# Side-chain changes in a minibinder for a ketosteroid isomerase-like protein

Target, a ketosteroid isomerase-like protein: MTAVTEALVMEIEAAFNSRDVERILSYFAEDGVFFTARGPTKTGIELKGKAAIGVFLRDRFSYIPDMYWNPQYRFVAGDRGVSYWTVTGTNQRTGATLDLHGCDIFHFRDGKIVLKDTFWKTIEP

Starting binder: SIMEKIIKQILEAAQEFKDYFPGDKYAELVFDNAKKAIKTAGNEEELRSLYNLVKYLFAQYKEEKQ

Backbone model:
Amino acid sequence: MTAVTEALVMEIEAAFNSRDVERILSYFAEDGVFFTARGPTKTGIELKGKAAIGVFLRDRFSYIPDMYWNPQYRFVAGDRGVSYWTVTGTNQRTGATLDLHGCDIFHFRDGKIVLKDTFWKTIEP
Amino acid sequence: SIMEKIIKQILEAAQEFKDYFPGDKYAELVFDNAKKAIKTAGNEEELRSLYNLVKYLFAQYKEEKQ
């Protein structure tokens, strides 16, 4: 699939909600990049390539096995996509709950993700 | 080679994580995942990204346990 459509974004959302890491990785280009919501730099952890992205996702789902994105809306403009959602889950290591708004900005090339830039709403004490 | 050196660094970082938390299931998981990922990484940039990730996960877990 080479066209960027809202249906493609919905497929990606469904792939993430399956928590099937290989299915998720299939939507990334071989040189795809994932800027995580949290990390030590202004772009989070910069995960370059499917190997690193896979480790991150397997790690994340290992301690939030019920992680779920509830999409609110999405849109596409050219080879860019946006998914806006609420994400929930329970951190099994700490007992803390995840419940916040966030979004992904996608850059596509030939129908594959070349950048997934994830933002979480910051919750302050 | 440079890739072999980075691979060694990744495994050393993951082993350090396991040594710091002996018997810890999460430290074992991170080590196992890193070992598998090294086999599929195709270039230096991917390996450096994996190294940075392992270091971050170790630092995060240390902070969480304090």

All structures and effects on binding described here come from computation rather than experiment.

## 1. Mutant I38V

What happens when Ile38, in the binder's second helix, is shortened to valine?

Result: The change is predicted to be strongly beneficial. Neither side chain touches the target consistently, so the effect is probably indirect. Binder Tyr26 leaves target Asp59 for Ser62 and Tyr63, binder Asn33 reaches target Arg58, and binder Glu64 stops packing against target Arg93. This mutant becomes the incumbent, the design on which further changes are made and against which they are judged.

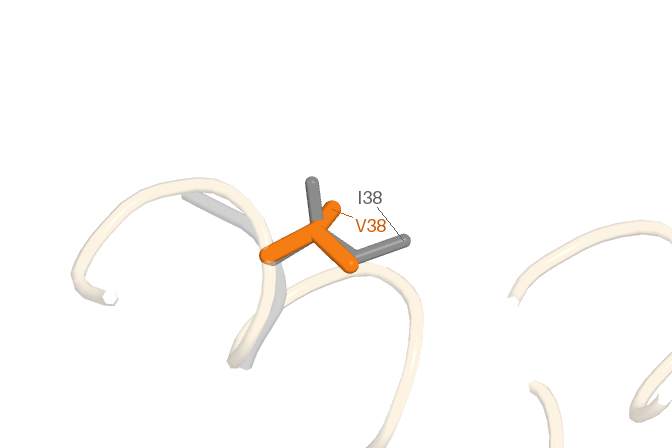
I38V, with the old side chain in gray and the new in orange; target residues, blue in close-ups, are too distant to appear here. Dashes in these pictures mark polar contacts in a single prediction; only those that persist from model to model count as bonds in the text.

## 2. Mutant Y26Q, L53A

How does the binder fare with glutamine for Tyr26 in helix 2 and alanine for Leu53 in helix 3?

Result: The pair is predicted to be roughly neutral and is not kept. Ala53 gives up leucine's packing against target Leu47, Val55 and Phe56. Gln26 trades ring packing for hydrogen bonds to target Arg93 and the Ser62 backbone, while binder Leu57 reaches target Phe56. Gains and losses may cancel.

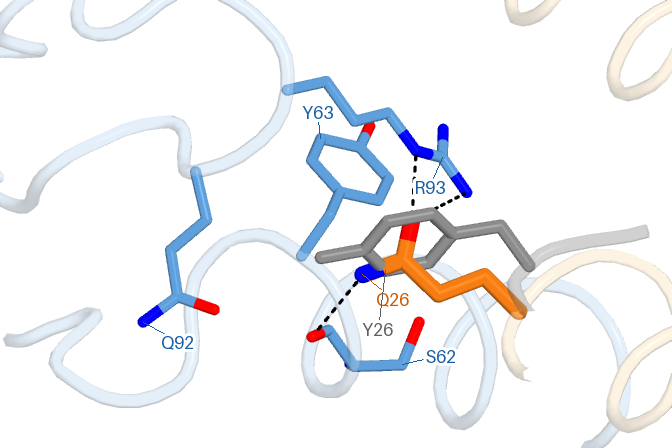
Y26Q with target Ser62, Tyr63, Gln92 and Arg93.

## 3. Mutant L29E

What does a glutamate do in place of the binder's Leu29, in helix 2?

Result: The predicted effect is strongly negative. Leu29 grazes target Arg58 and Ser62, whereas Glu29 grazes only Ser62 and forms no salt bridge. Binder Tyr26 also returns to target Asp59. The leucine may help seat helix 2 despite its sparse contact.

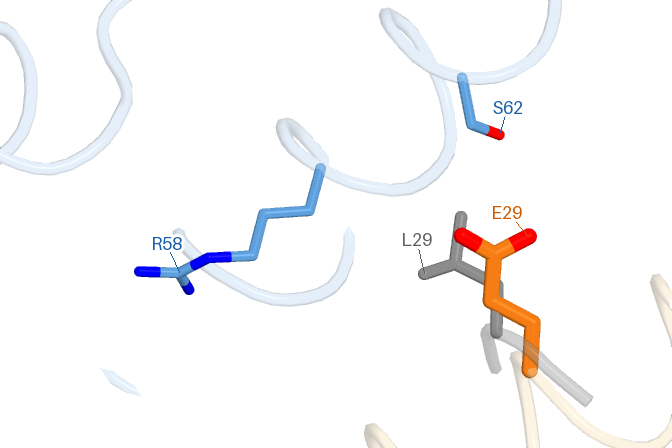
L29E beside target Arg58 and Ser62.

## 4. Mutant L50Y

What if Leu50, in the binder's third helix, becomes tyrosine?

Result: This change is predicted to be strongly deleterious. Both residues rest against target Ala52 and Val55, but with tyrosine, binder Asn33 loses target Arg58 and binder Tyr26 reverts to target Asp59. This small nonpolar patch probably accommodates a bulky, hydroxyl-bearing ring poorly.

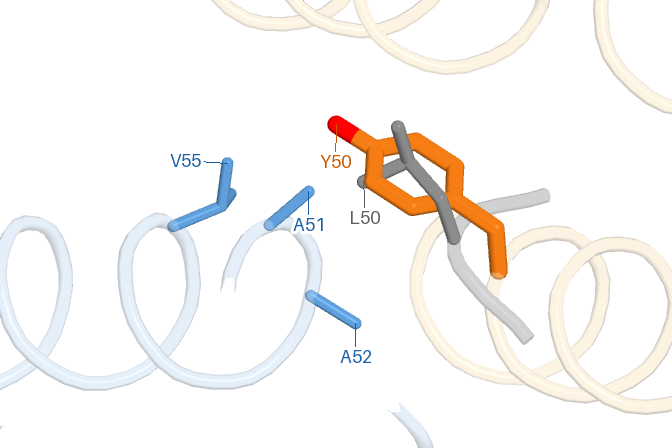
L50Y with target Ala51, Ala52 and Val55.

## 5. Mutant N33Y, A37W

What follows when the binder's Asn33 and Ala37, a turn apart in helix 2, both become aromatic?

Result: A large negative effect is predicted. In the incumbent, Asn33 lies against target Val55 and Arg58, and Ala37 against target Ala51. The mutant cannot be placed reliably on the target, so its contacts are unknown. Crowding is plausible, but neither change can be singled out.

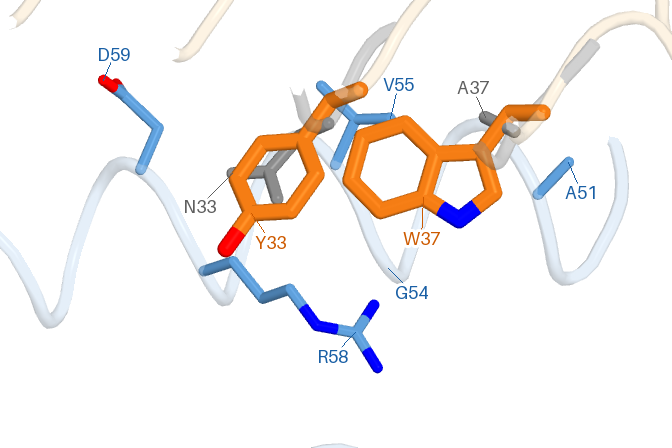
A37W and N33Y with target Ala51, Gly54, Val55, Arg58 and Asp59.

## 6. Mutant A41Q

Does it matter if Ala41, in the loop after the binder's second helix, becomes glutamine?

Result: The change is predicted to be about neutral, and the incumbent stays. Alanine only brushes target Ala51, and glutamine finds no lasting partner, suggesting that this position contributes little.

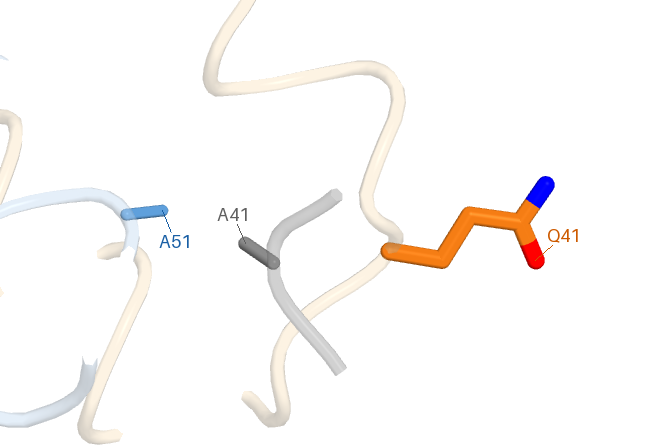
A41Q near target Ala51.

## 7. Mutant L57F, Y61H

How do phenylalanine for Leu57 and histidine for Tyr61 play out in the binder's third helix?

Result: Together they are predicted to be strongly deleterious. Phe57 keeps target Asp59 and adds Phe56, while His61 hydrogen-bonds to target Arg93 instead of packing against it. Binder Tyr26 loses target Ser62 and Tyr63, and binder Asn33 loses target Arg58. The lost packing may outweigh the additions, though the two changes cannot be separated.

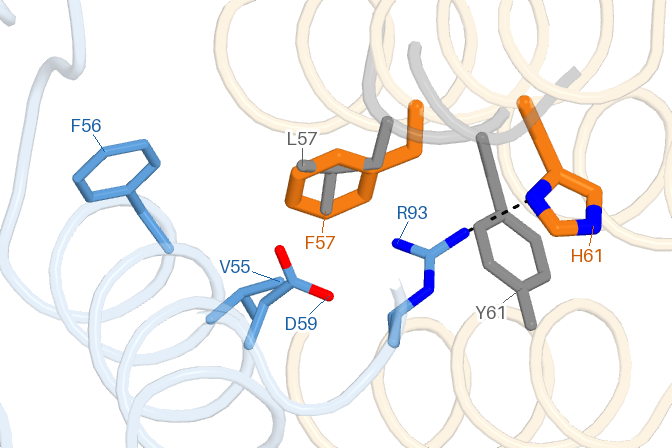
L57F and Y61H with target Val55, Phe56, Asp59 and Arg93.

## 8. Mutant S49D

What is the effect of exchanging the binder's Ser49, in helix 3, for aspartate?

Result: The predicted effect is large and negative. Serine hydrogen-bonds to the backbone of target Glu46 and Lys48, in a strand. Aspartate still touches Lys48 but loses those bonds. Unlike a hydroxyl, a carboxylate cannot donate a hydrogen bond, which probably makes it a poor match for this stretch of backbone.

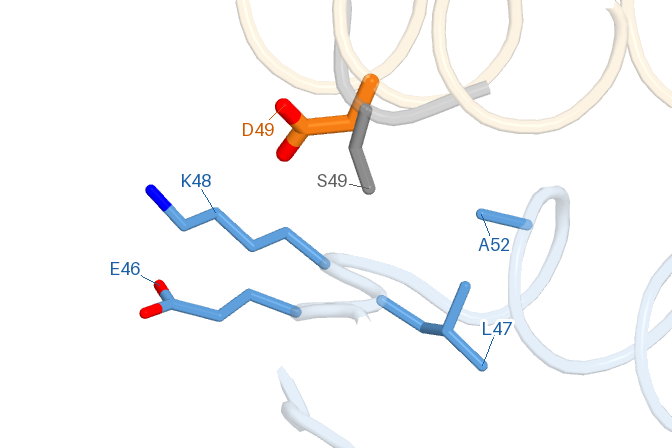
S49D with target Glu46, Leu47, Lys48 and Ala52.

## 9. Mutant V30W, L50V

Suppose the binder's Val30 in helix 2 grows to tryptophan while Leu50 in helix 3 shrinks to valine. What happens?

Result: The mutant is predicted to be strongly deleterious. Where Val30 merely skims target Asp59, Trp30 packs against Val55 and Asp59 and hydrogen-bonds to the latter. However, binder Val50 and Asn33 both lose target Val55. The shorter valine, displacement by the tryptophan, or both could be responsible.

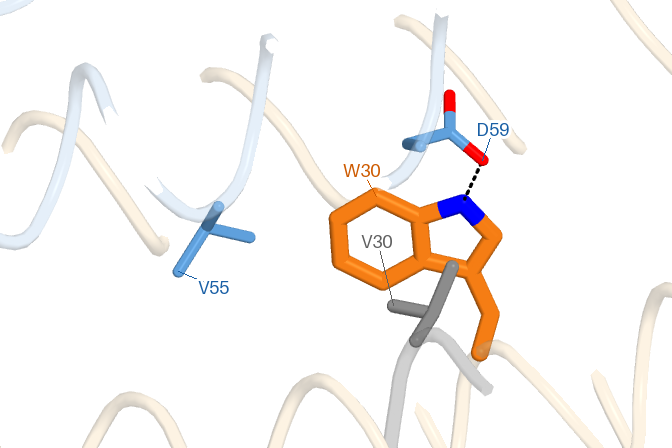
V30W beside target Val55 and Asp59.

## 10. Mutant L29F, E45D

What comes of pairing phenylalanine at binder position 29, in helix 2, with aspartate at 45, in helix 3?

Result: The predicted effect is negative. Phe29 sits more fully than leucine against target Arg58, Asp59 and Ser62. Asp45 still touches target Lys48 but lacks glutamate's salt bridge. Binder Ala37 also loses target Ala51, and binder Tyr26 shifts to target Asp59, so a reseated helix 2 may contribute.

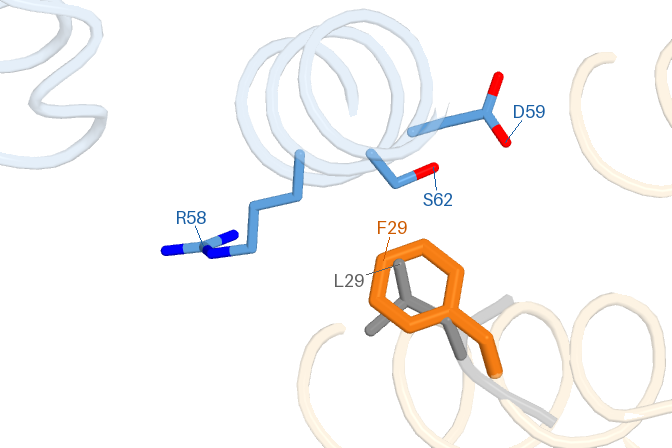
L29F with target Arg58, Asp59 and Ser62.

## 11. Mutant A34M, A37E

How does the binder respond when Ala34 and Ala37 in helix 2 become methionine and glutamate?

Result: These changes are predicted to be strongly deleterious. Met34, like alanine, hardly reaches target Val55. Glu37 exchanges target Ala51 for Val55 and a salt bridge with Arg58, while binder Asn33 loses its contact with Val55. Position 37 may need to stay small, although it is not varied alone.

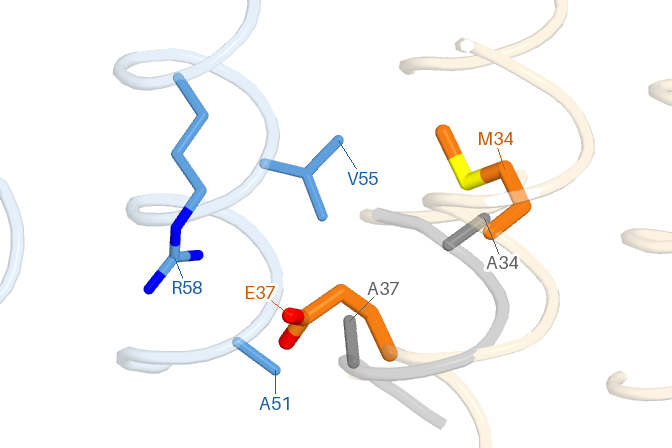
A37E and A34M with target Ala51, Val55 and Arg58.

## 12. Mutant Y26G, L53Y

What if the binder's Tyr26 in helix 2 becomes glycine, and Leu53 in helix 3 becomes tyrosine?

Result: The combination is predicted to be deleterious. Tyr53 retains leucine's partners and adds target Ile45 and a hydrogen bond to Asp59. Gly26, however, gives up target Ser62, Tyr63 and Arg93, and binder Ser49 loses its bond to the target's Glu46 backbone. These losses, perhaps with glycine's tendency to loosen helices, may outweigh the gains.

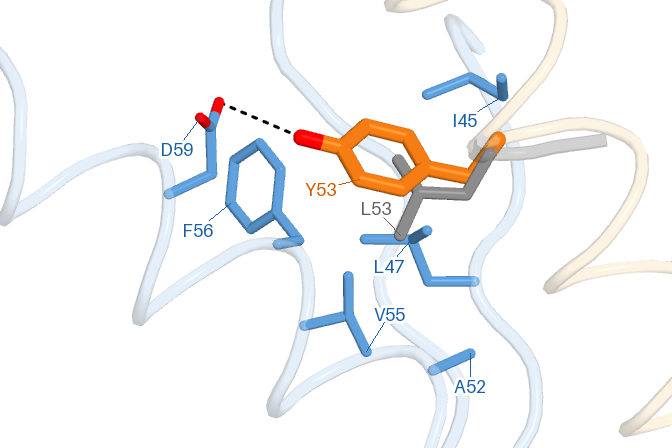
L53Y among target Ile45, Leu47, Val55, Phe56 and Asp59.

## 13. Mutant K8E, L29K

What results from reversing the charge of binder Lys8, in helix 1, and replacing Leu29, in helix 2, with lysine?

Result: A negative effect is predicted. Position 8 has no stable target contact either way. Lys29 skims target Ser62 but no longer Arg58, and binder Tyr26 again moves to target Asp59. That shift accompanies acidic, aromatic and basic replacements of Leu29, hinting that leucine's shape matters more than charge.

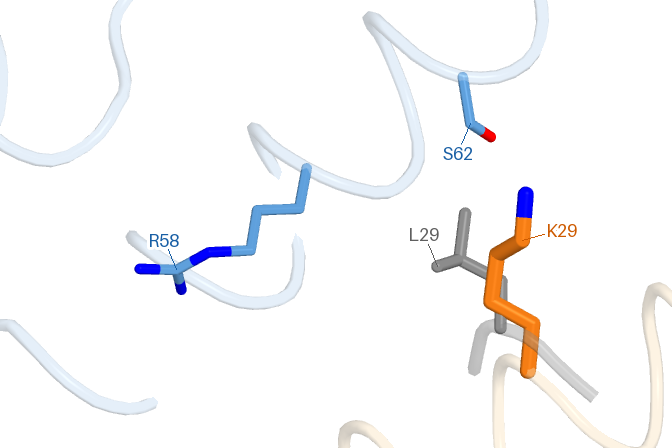
L29K near target Arg58 and Ser62.

## 14. Mutant F17Y, K36E

What results from adding a hydroxyl to binder Phe17, in helix 1, and reversing the charge of Lys36, in helix 2?

Result: The pair is predicted to be beneficial and joins I38V in the new incumbent. Tyr17 makes a glancing new contact with target Arg93, and binder Val30 settles against target Asp59. Position 36 has no steady partner before or after, though glutamate may suit the positive charge of target Arg58 at a distance. Neither change can be credited alone.

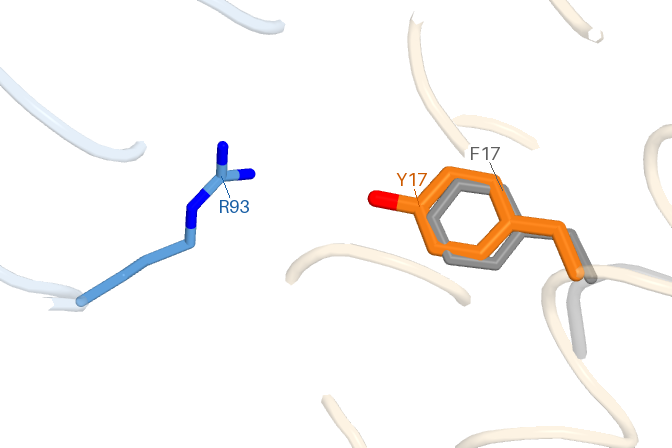
F17Y with target Arg93.

## 15. Mutant L50Y

How does tyrosine at binder position 50, in helix 3, fare in this incumbent?

Result: Again the predicted effect is strongly negative. Tyr50 keeps target Ala52 and Val55, but binder Ala37 loses target Ala51, and binder Ser49 loses its bond to the target's Glu46 backbone. Other contacts suffer in both backgrounds, consistent with a ring too large for the site.

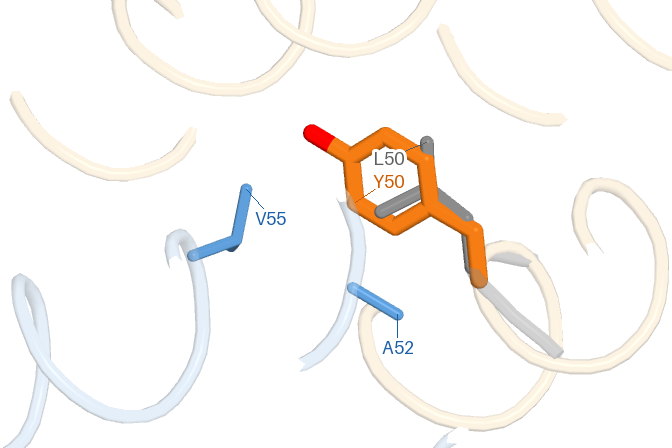
L50Y beside target Ala52 and Val55.

## 16. Mutant N33Q

What does lengthening the binder's Asn33 to glutamine do in helix 2?

Result: It is predicted to be essentially neutral, so asparagine stays. Both amides lie against target Val55 and Arg58, and the extra methylene appears to be tolerated without adding anything.

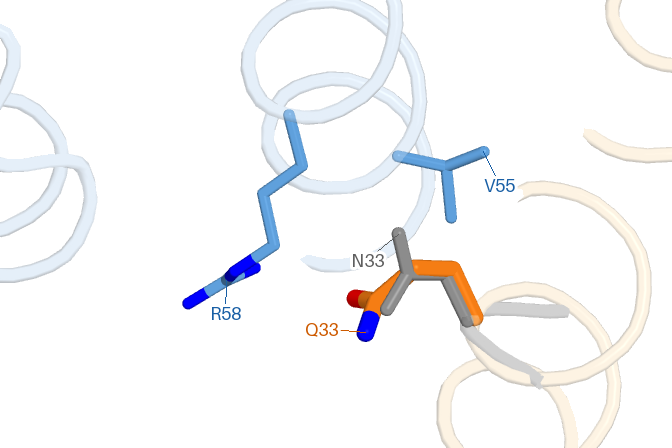
N33Q with target Val55 and Arg58.

## 17. Mutant N33S, G42K

What happens with serine for the binder's Asn33 in helix 2 and lysine for Gly42 in the following loop?

Result: Little net effect is predicted, and neither change is kept. Ser33 holds target Val55 but loses Arg58. Lys42 forms a salt bridge with target Glu30, where glycine had no regular partner. The effects may offset each other, or both may be small.

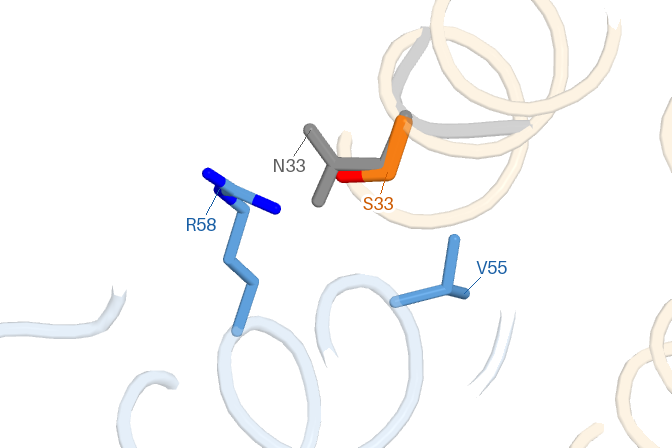
N33S near target Val55 and Arg58.

## 18. Mutant E45Y

How does tyrosine compare with Glu45, early in the binder's third helix?

Result: The change is predicted to be close to neutral and is not adopted. The salt bridge to target Lys48 disappears, leaving only a light touch, while binder Glu46 gains packing against that lysine. The bridge seems dispensable, perhaps because this neighbor compensates.

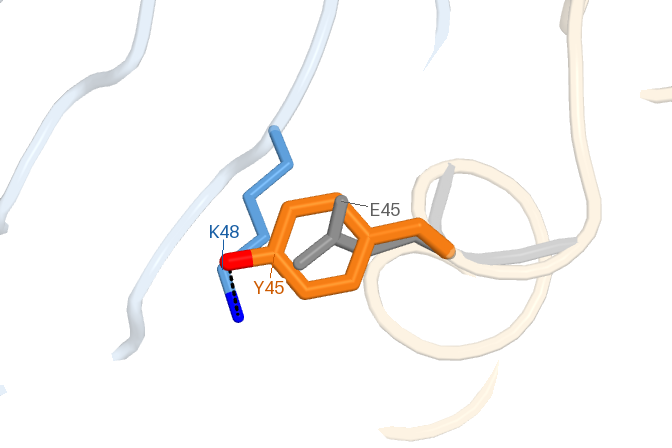
E45Y beside target Lys48.

## 19. Mutant N33T

What if the binder's Asn33, in helix 2, becomes a branched threonine?

Result: The prediction is roughly neutral, and the incumbent stands. Thr33 keeps target Arg58 but gives up Val55, suggesting that a modest polar residue here need not touch both.

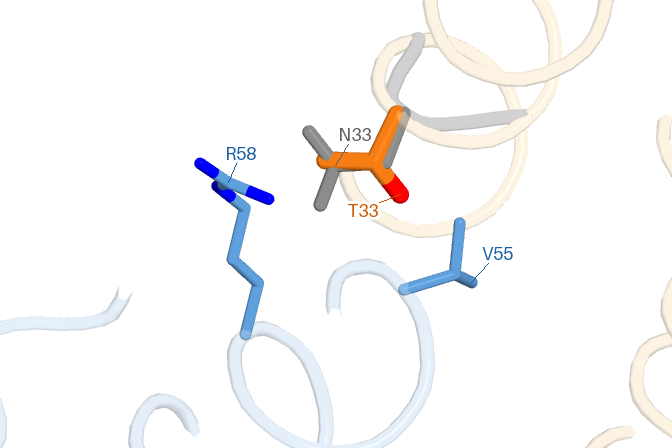
N33T with target Val55 and Arg58.

## What this target wants from a binder

The best design overall is mutant 14, carrying F17Y, K36E and I38V. Its interface is modelled with confidence, and its predicted binding is far better than that of the starting binder.

Final sequence: SIMEKIIKQILEAAQEYKDYFPGDKYAELVFDNAKEAVKTAGNEEELRSLYNLVKYLFAQYKEEKQ

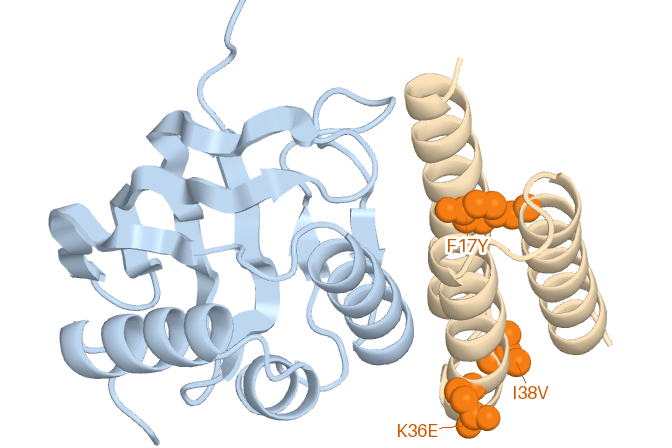
The final complex, with the target in pale blue, the binder in pale orange and the side chains changed by F17Y, K36E and I38V as orange spheres.

On binder helix 3, the predictions favor a small hydroxyl at position 49, bonding to the backbone of target Glu46 and Lys48, and leucine at 50, covering target Ala52 and Val55. Single changes support both preferences. Binder Leu53 extends the nonpolar contact to target Leu47 and Phe56, although alanine is tolerated alongside Y26Q. Farther along, binder Leu57 and Tyr61 meet target Asp59 and Arg93, respectively, and fare better than the phenylalanine and histidine pair. Binder Tyr56 and Glu64 also contact the target, but their importance is untested.

On binder helix 2, the predictions favor Leu29, Val38 and probably a small residue at 37. Its Tyr26 rests against target Ser62, Tyr63 and Arg93 in the best design, and a shift toward target Asp59 accompanies many poorer mutants, without being a proven cause. Binder position 33 accepts several modest polar side chains, position 45 need not be charged, and Tyr17 and Glu36 are favored as a pair.

The predictions argue against aspartate at binder position 49, tyrosine at 50, glutamate at 29, and large aromatics at 33 and 37 together. Added hydrogen bonds or salt bridges are no guarantee of better predicted binding, particularly when existing packing is lost along the way.